# Nanobody mutations against a YCII-related domain-containing protein

The nanobody covers a largely hydrophobic helical surface of its target, a YCII-related domain-containing protein, and reaches onto neighboring strands. All structures and binding outcomes here are computed estimates, and none has been measured.

Target sequence: MQYMLIFRETDTEFGLRDDPAKAPAYWASWMAYVGALNQAGIVVSGAGLQPPHTATMVRMRDGRRQVQDGPHPDTKEQLGGYFVIDVPDLDAALDWAARSPASAYGSTEVRPVLPPPTQPAG

Starting nanobody, numbered sequentially along the chain: QWQLVESGGGLVQAGGSLRLSCTASGFTVSDFWMGWYRQTAGNEREWVAFIFDNGGTAYADSVKGRFTISRDNAKNTVYLQMNSLKPEDTAVYYCAALDPRRFIIMHWGQGTPVTVSS

The two are predicted to dock like this:
Amino acid sequence: MQYMLIFRETDTEFGLRDDPAKAPAYWASWMAYVGALNQAGIVVSGAGLQPPHTATMVRMRDGRRQVQDGPHPDTKEQLGGYFVIDVPDLDAALDWAARSPASAYGSTEVRPVLPPPTQPAG
Amino acid sequence: QWQLVESGGGLVQAGGSLRLSCTASGFTVSDFWMGWYRQTAGNEREWVAFIFDNGGTAYADSVKGRFTISRDNAKNTVYLQMNSLKPEDTAVYYCAALDPRRFIIMHWGQGTPVTVSS
């Protein structure tokens, strides 16, 4: 079954990514986690995302495009990246989520992936 | 087409040194995060060191100050210099290439065994 692991971190962790003194430790924790995921052979897809200040939000209201810089909602925990993993069940997905670096300082949301349509035309 | 070939493993006394090499073919090592993992029987592979596409490096706490990762782009090769070796460093060492945009290990080497005797 496929689950999206959605990693959210705070401004502190996003700041670590480029801090010369602390960036190596930050990325080392992620590389240990990514290595474990890859050895288990469960990764379907994934990406790290640039910091939240690079985000742009777009809405359409009454035919008008509304554009807002930054993420919505305004929270301390902001989207930092994701994996889609293929594991037997939710408990397995939660175990992997608990191991992520994001779970230590922010959160990891686990969301079941919508399965593809089951029926090609016969 | 994509290959990672490790070499340099062997038997060494505690306190000794080894240098592991990982030569890539089919892709350019400087475009990827390249690194080393190690594995003992019955356990998950443990991350050891990485060299990032921008040349920065990171190490597991257990090897900091003893191991050095480096890259020779002209030879398309990554090295792991292992100094002050301990019996707990005994493992099969695997070279790995990771696409930093997708976080998928794209290729593993075959592994090179290292044994550190006391």

At the start, binder Trp33, Trp47, Phe50 and Leu98 surround target Met31, while Phe103 in the CDR3 loop lies against target Val34 and Phe83. Each mutant is built on the running best, initially this design, and its mutations carry forward only where stated.

## R101E

Assume R101E is introduced. Is binding predicted to drop?

No, it is predicted to stay level. Arg101 in CDR3 only grazes target Ala47, and glutamate makes no lasting contact, so the charge reversal probably has little to disturb in this pose.

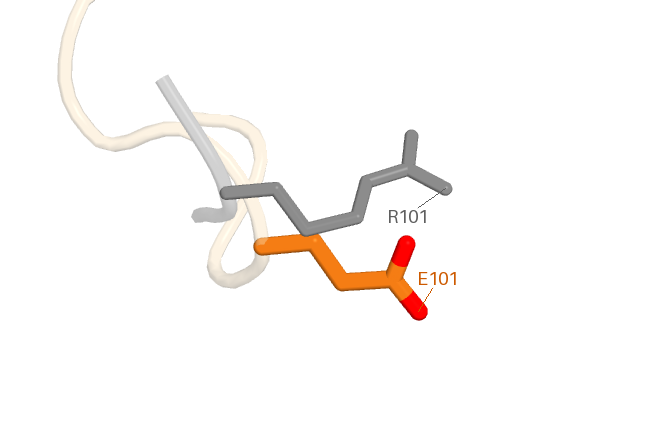
R101E is shown with the old side chain gray and the new one orange; target residues, blue in other close-ups, are too distant to appear. In every panel, a dashed line is a polar contact in that particular model; the discussion ignores those that don't recur across predictions.

## A58R and R102L

Is the A58R/R102L mutant predicted to improve on the running best?

No, it is a large step backward. Ala58 in CDR2 rests on target Pro24, and Arg102 in CDR3 skims target Gly46 and Phe83. The mutant cannot be placed reliably on the target, and neither mutation can be blamed alone.

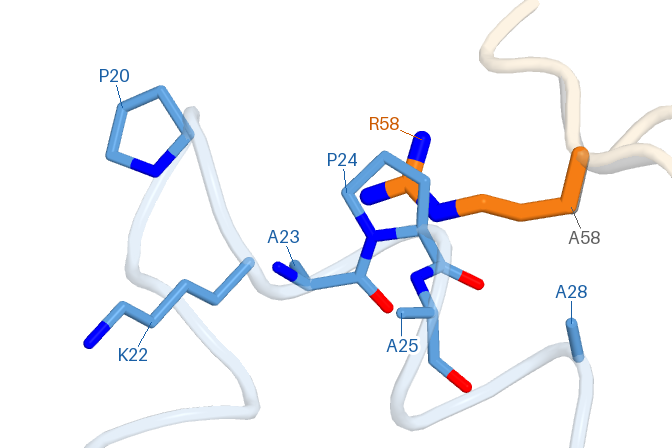
A58R is overlaid on the earlier pose, near target Pro24, Ala25 and Ala28.

## F52Y

Would F52Y be preferred over the running best for engaging the target?

No, the running best is predicted to bind better. Phe52 in CDR2 leans on target Trp27. Tyrosine's added hydroxyl may be awkward in this nonpolar spot, though the mutant's pose is too uncertain to tell.

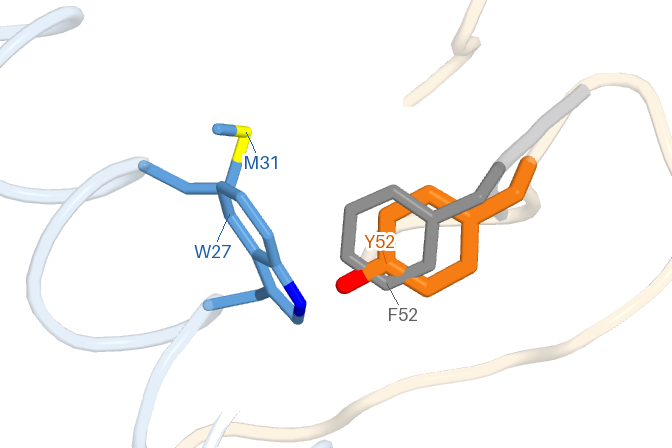
F52Y is shown beside target Trp27 and Met31.

## T57V

Suppose T57V is made. Is binding expected to weaken?

No, it is expected to hold steady. Thr57 in CDR2 just brushes target Pro24, and valine finds no stable partner. Exchanging a hydroxyl for a methyl seems to matter little at this fringe.

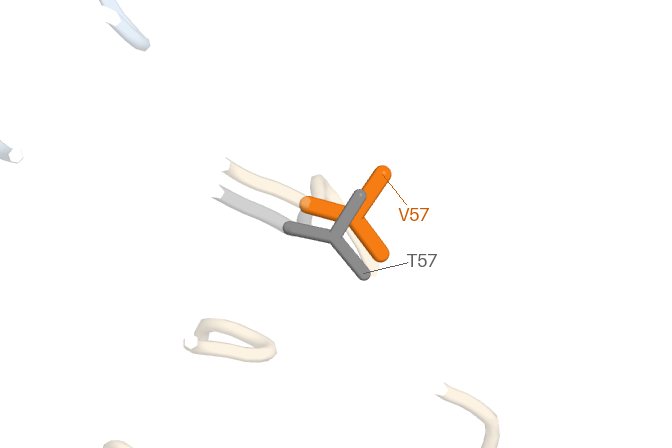
T57V is shown with no target residue close enough to draw.

## L98T

Is L98T predicted to be an improvement on the running best?

Yes, and it carries forward. Leu98 in CDR3 touches target Met31 and Val34, whereas the smaller threonine keeps only Met31. Binder Phe50 and Phe52 now reach target Ala28, and the backbone of binder Ile104 hydrogen-bonds to target Asn38, although binder Ile105 stops packing there. A shorter side chain may let the surrounding loops settle against the helix.

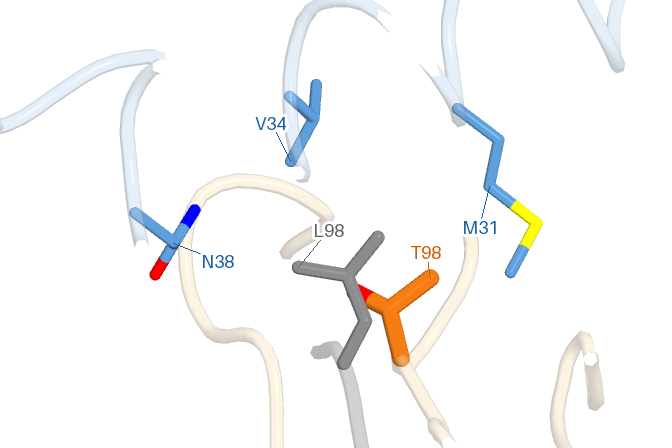
L98T is shown with target Met31, Val34 and Asn38.

## F103Y and I104A

Would F103Y with I104A be favored over the running best?

No, its predicted binding is far weaker. In CDR3, Phe103 contacts target Val34 and Gly48, while Ile104 lies on target Ser45, Gly46 and Phe83. The mutant has no dependable pose. Adding a hydroxyl while removing hydrophobic bulk may undermine this patch, but the two effects cannot be separated.

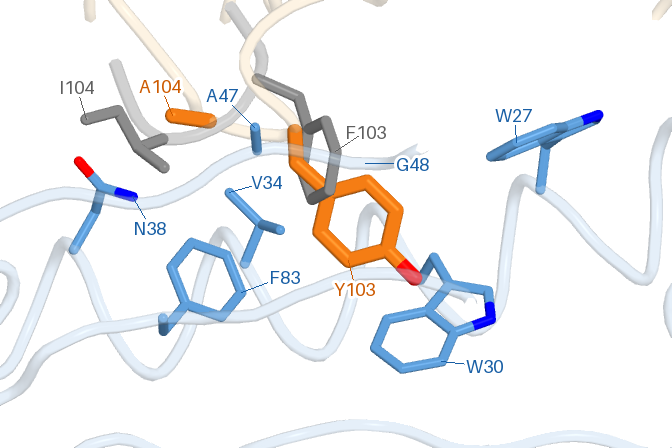
F103Y and I104A are overlaid on the earlier pose, near target Val34, Asn38, Gly48 and Phe83.

## F52M and A58E

Assume F52M and A58E are introduced together. Is binding predicted to drop?

No, it is predicted to rise, and both CDR2 mutations join L98T in the running best. Phe52 covers target Pro24, Trp27 and Ala28, while methionine keeps only Pro24. Glu58 extends alanine's contact with target Pro24 to Ala25 and Ala28, plausibly by laying its longer chain along these small residues. Either mutation, or both, could supply the gain.

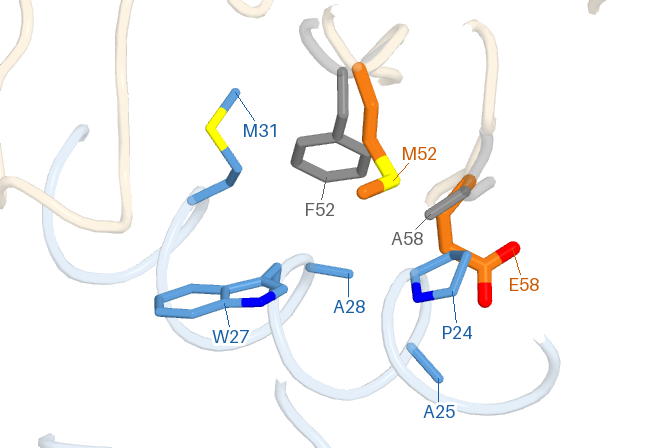
F52M and A58E are shown with target Pro24, Ala25, Trp27 and Ala28.

## R101I and F103N

Is R101I with F103N predicted to be a step forward?

No, it is roughly equal. Binder Phe103 by now nestles among target Phe7, Trp30, Phe83 and nearby strand residues, and asparagine gives all of that up. Binder Ile101 keeps arginine's contact with target Trp27 and adds a backbone-to-backbone hydrogen bond with target Gly48. Binder Ile104 also regains a hydrogen bond to target Asn38, so backbone bonding may offset the lost packing.

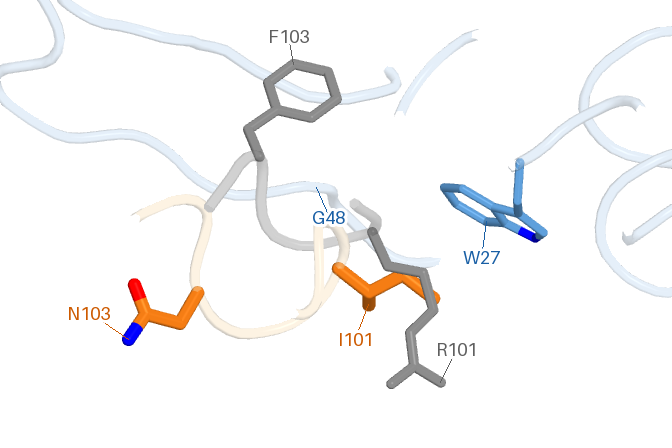
R101I and F103N are shown near target Trp27 and Gly48, with the old binder overlaid on the new pose.

## R101E and I104S

Would R101E with I104S be preferred for engaging the target?

No, the running best is predicted to bind better. Binder Arg101 rests on target Trp27, whereas glutamate only skims target Gly48, and binder Pro100 also leaves Trp27. Binder residue 104 hardly reaches target Val34 as either isoleucine or serine. The contacts point toward position 101, though this pair cannot establish that.

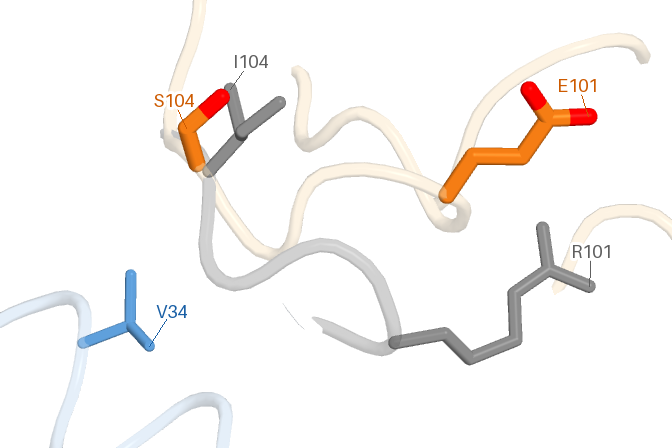
R101E and I104S are shown near target Val34, with the old binder overlaid on the new pose.

## I104A

If I104A is made alone, is binding predicted to fall?

No, it is predicted to stay about level. Isoleucine and alanine both merely graze target Val34, so this CDR3 side chain appears dispensable here. That need not hold for the earlier design, where it lies on the target's strands.

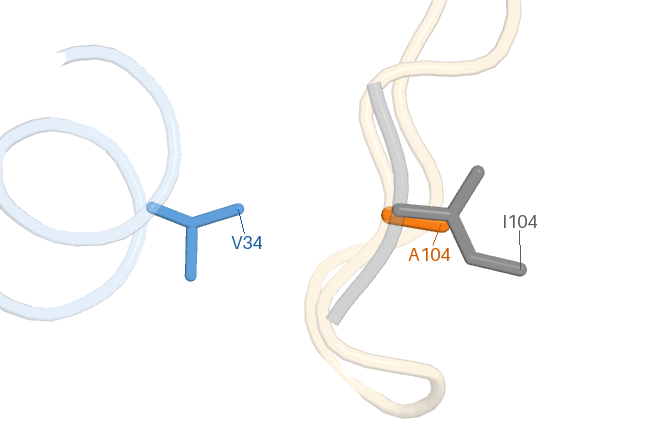
I104A is shown beside target Val34.

## F50I

Is F50I predicted to improve on the running best?

No, it is a step backward. Phe50 in CDR2 spans target Pro24, Trp27, Ala28 and Met31, and isoleucine retains only Ala28 and Met31. It remains hydrophobic, but its branch close to the backbone may fit this site poorly.

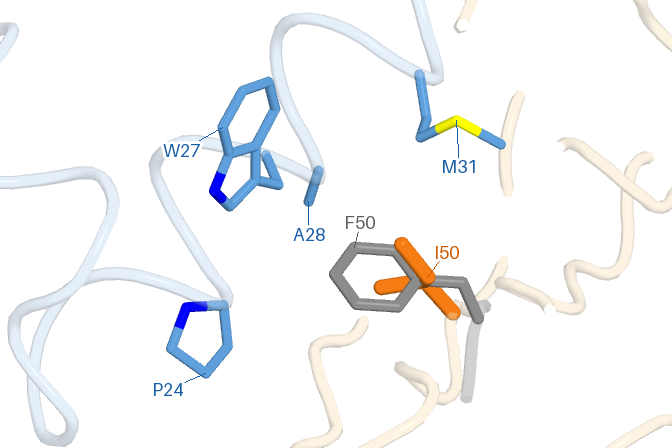
F50I is shown with target Pro24, Trp27, Ala28 and Met31.

## R101E with Met52, Glu58 and Thr98 in place

Would R101E alone be preferred over the present running best?

No, it is predicted to bind far worse. Glutamate trades arginine's packing on target Trp27 for a glancing touch on target Gly48, and binder Pro100 loses target Trp27 and Met31. A mutation that is neutral in the starting design thus becomes costly, probably because this stretch of CDR3 now sits on the helix.

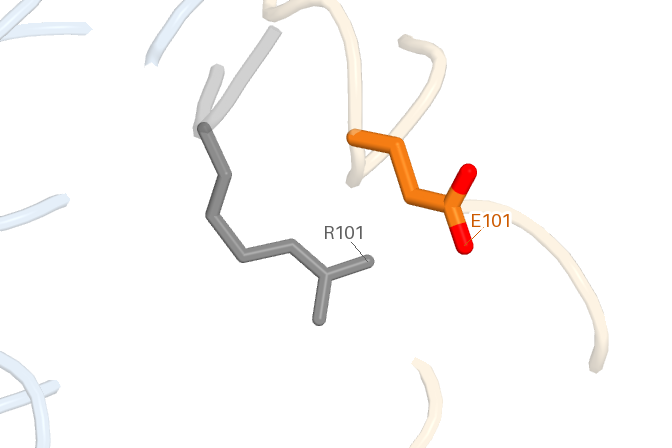
R101E is shown with the old binder overlaid on the new pose and no target residue in drawing range.

## F50G and I105F

Assume F50G and I105F are introduced. Is binding expected to drop?

No, it is expected to stay level. Glycine gives up nearly all of binder Phe50's packing, keeping a faint touch on target Met31. In CDR3, Phe105 meets target Val34, Gly35 and Asn38, just as isoleucine does. The larger ring, or binder Pro100's new contact with target Trp30, may compensate.

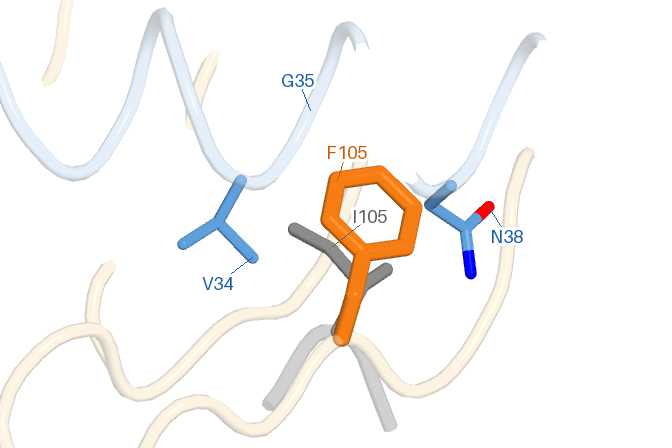
I105F is shown with target Val34, Gly35 and Asn38.

## R101L

Is R101L predicted to be an improvement?

No, it is a large setback. Like glutamate, leucine leaves target Trp27 and only brushes target Gly48, while binder Pro100 comes off target Trp27 and Met31. Since leucine is uncharged, the shared problem is more likely loop placement than negative charge alone.

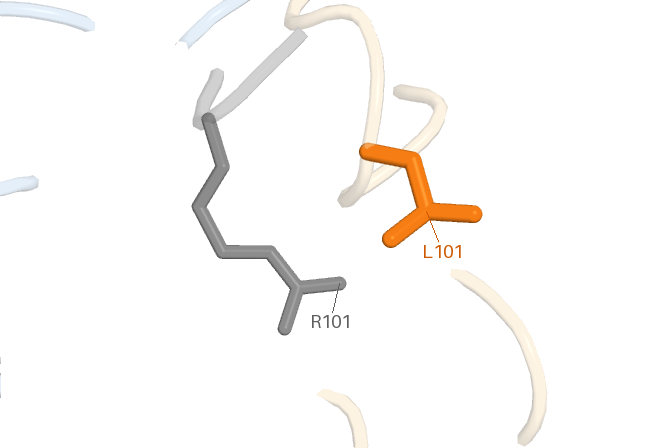
R101L is shown with the old binder overlaid on the new pose and no target residue near enough to draw.

## W33M

Would W33M be preferred over the running best?

No, neither is predicted to bind better. Methionine in CDR1 preserves tryptophan's contact with target Trp27 and adds target Met31, which binder Tyr37 and Trp47 stop packing against. Binder Arg101 also gains a salt bridge to target Asp18, yet the changes appear to cancel.

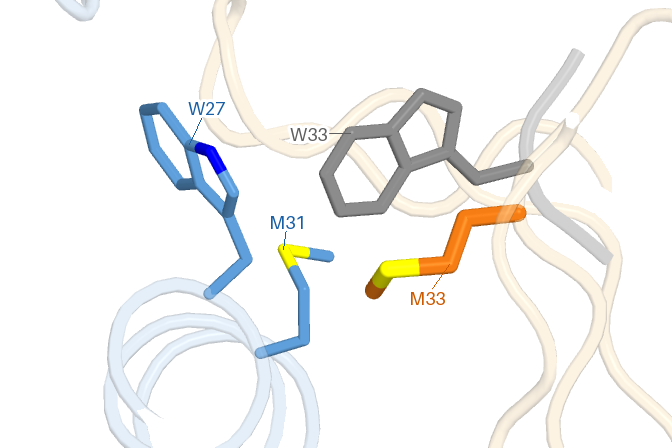
W33M is shown beside target Trp27 and Met31.

## F50L

Suppose F50L is introduced. Is binding predicted to weaken?

No, it is predicted to strengthen, and the mutation is kept. Leucine holds target Ala28 and Met31 while releasing Pro24 and Trp27. Elsewhere, binder Pro100 gains target Trp30, and binder Phe103 gains target Val34. Isoleucine has the same direct partners with the opposite outcome, so those contacts do not explain the gain. Leucine's more distant branch point may fit better.

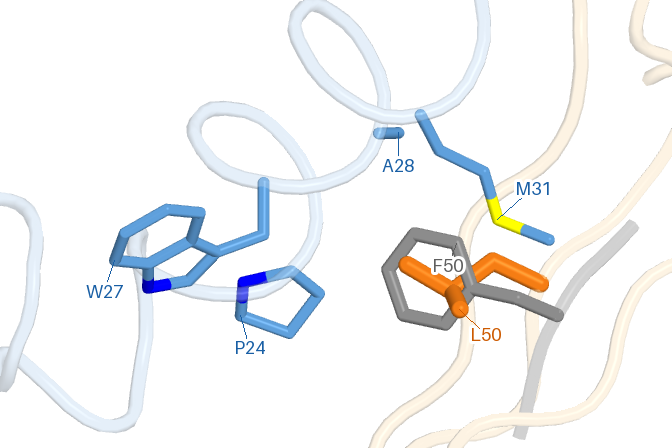
F50L is shown with target Pro24, Trp27, Ala28 and Met31.

## T98L

Is T98L predicted to improve on the running best?

No, it is a step backward. Both side chains touch target Met31, but with leucine, binder Pro100 loses target Trp30 and binder Ile105 loses target Gly35. This again suggests that extra bulk at position 98 hinders the seating of CDR3.

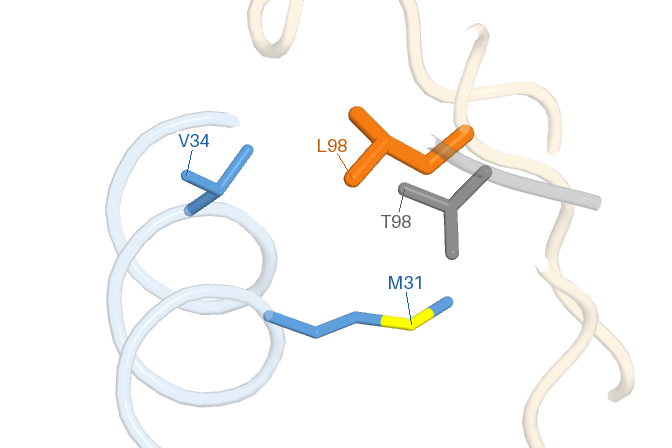
T98L is shown beside target Met31 and Val34.

## What does this target want from a binder?

The best design overall carries F50L, F52M, A58E and L98T. It is predicted to bind far better than the start, and its modelled interface is moderately confident.

Final sequence: QWQLVESGGGLVQAGGSLRLSCTASGFTVSDFWMGWYRQTAGNEREWVALIMDNGGTEYADSVKGRFTISRDNAKNTVYLQMNSLKPEDTAVYYCAATDPRRFIIMHWGQGTPVTVSS

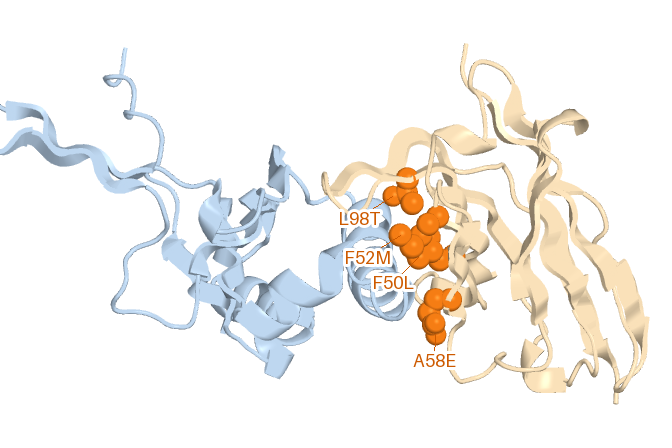
The whole final complex is shown with the target pale blue, the binder pale orange and the side chains that differ from the start as orange spheres.

The predictions favor hydrophobic cover over target Trp27, Ala28 and Met31, supplied by binder Trp33, Tyr37, Trp47, Leu50 and Pro100. Binder Phe103 fills the aromatic patch formed by target Phe7, Trp30 and Phe83, and binder Ile105 covers target Val34 through to Asn38 along one helix face. Polar framework contacts, never mutated here, link binder Glu44, Arg45 and Trp108 to target Arg99, Gln39 and Asn38, respectively.

On the binder, the predictions prefer compact threonine at 98, leucine at 50, and Met52 paired with Glu58, while keeping Arg101 against target Trp27. They tolerate Met33, Val57 and Ala104 in the designs where each is tried alone. They advise against isoleucine at 50, tyrosine at 52, leucine at 98, the pairs A58R/R102L and F103Y/I104A, and glutamate or leucine at 101 once that position rests on the helix.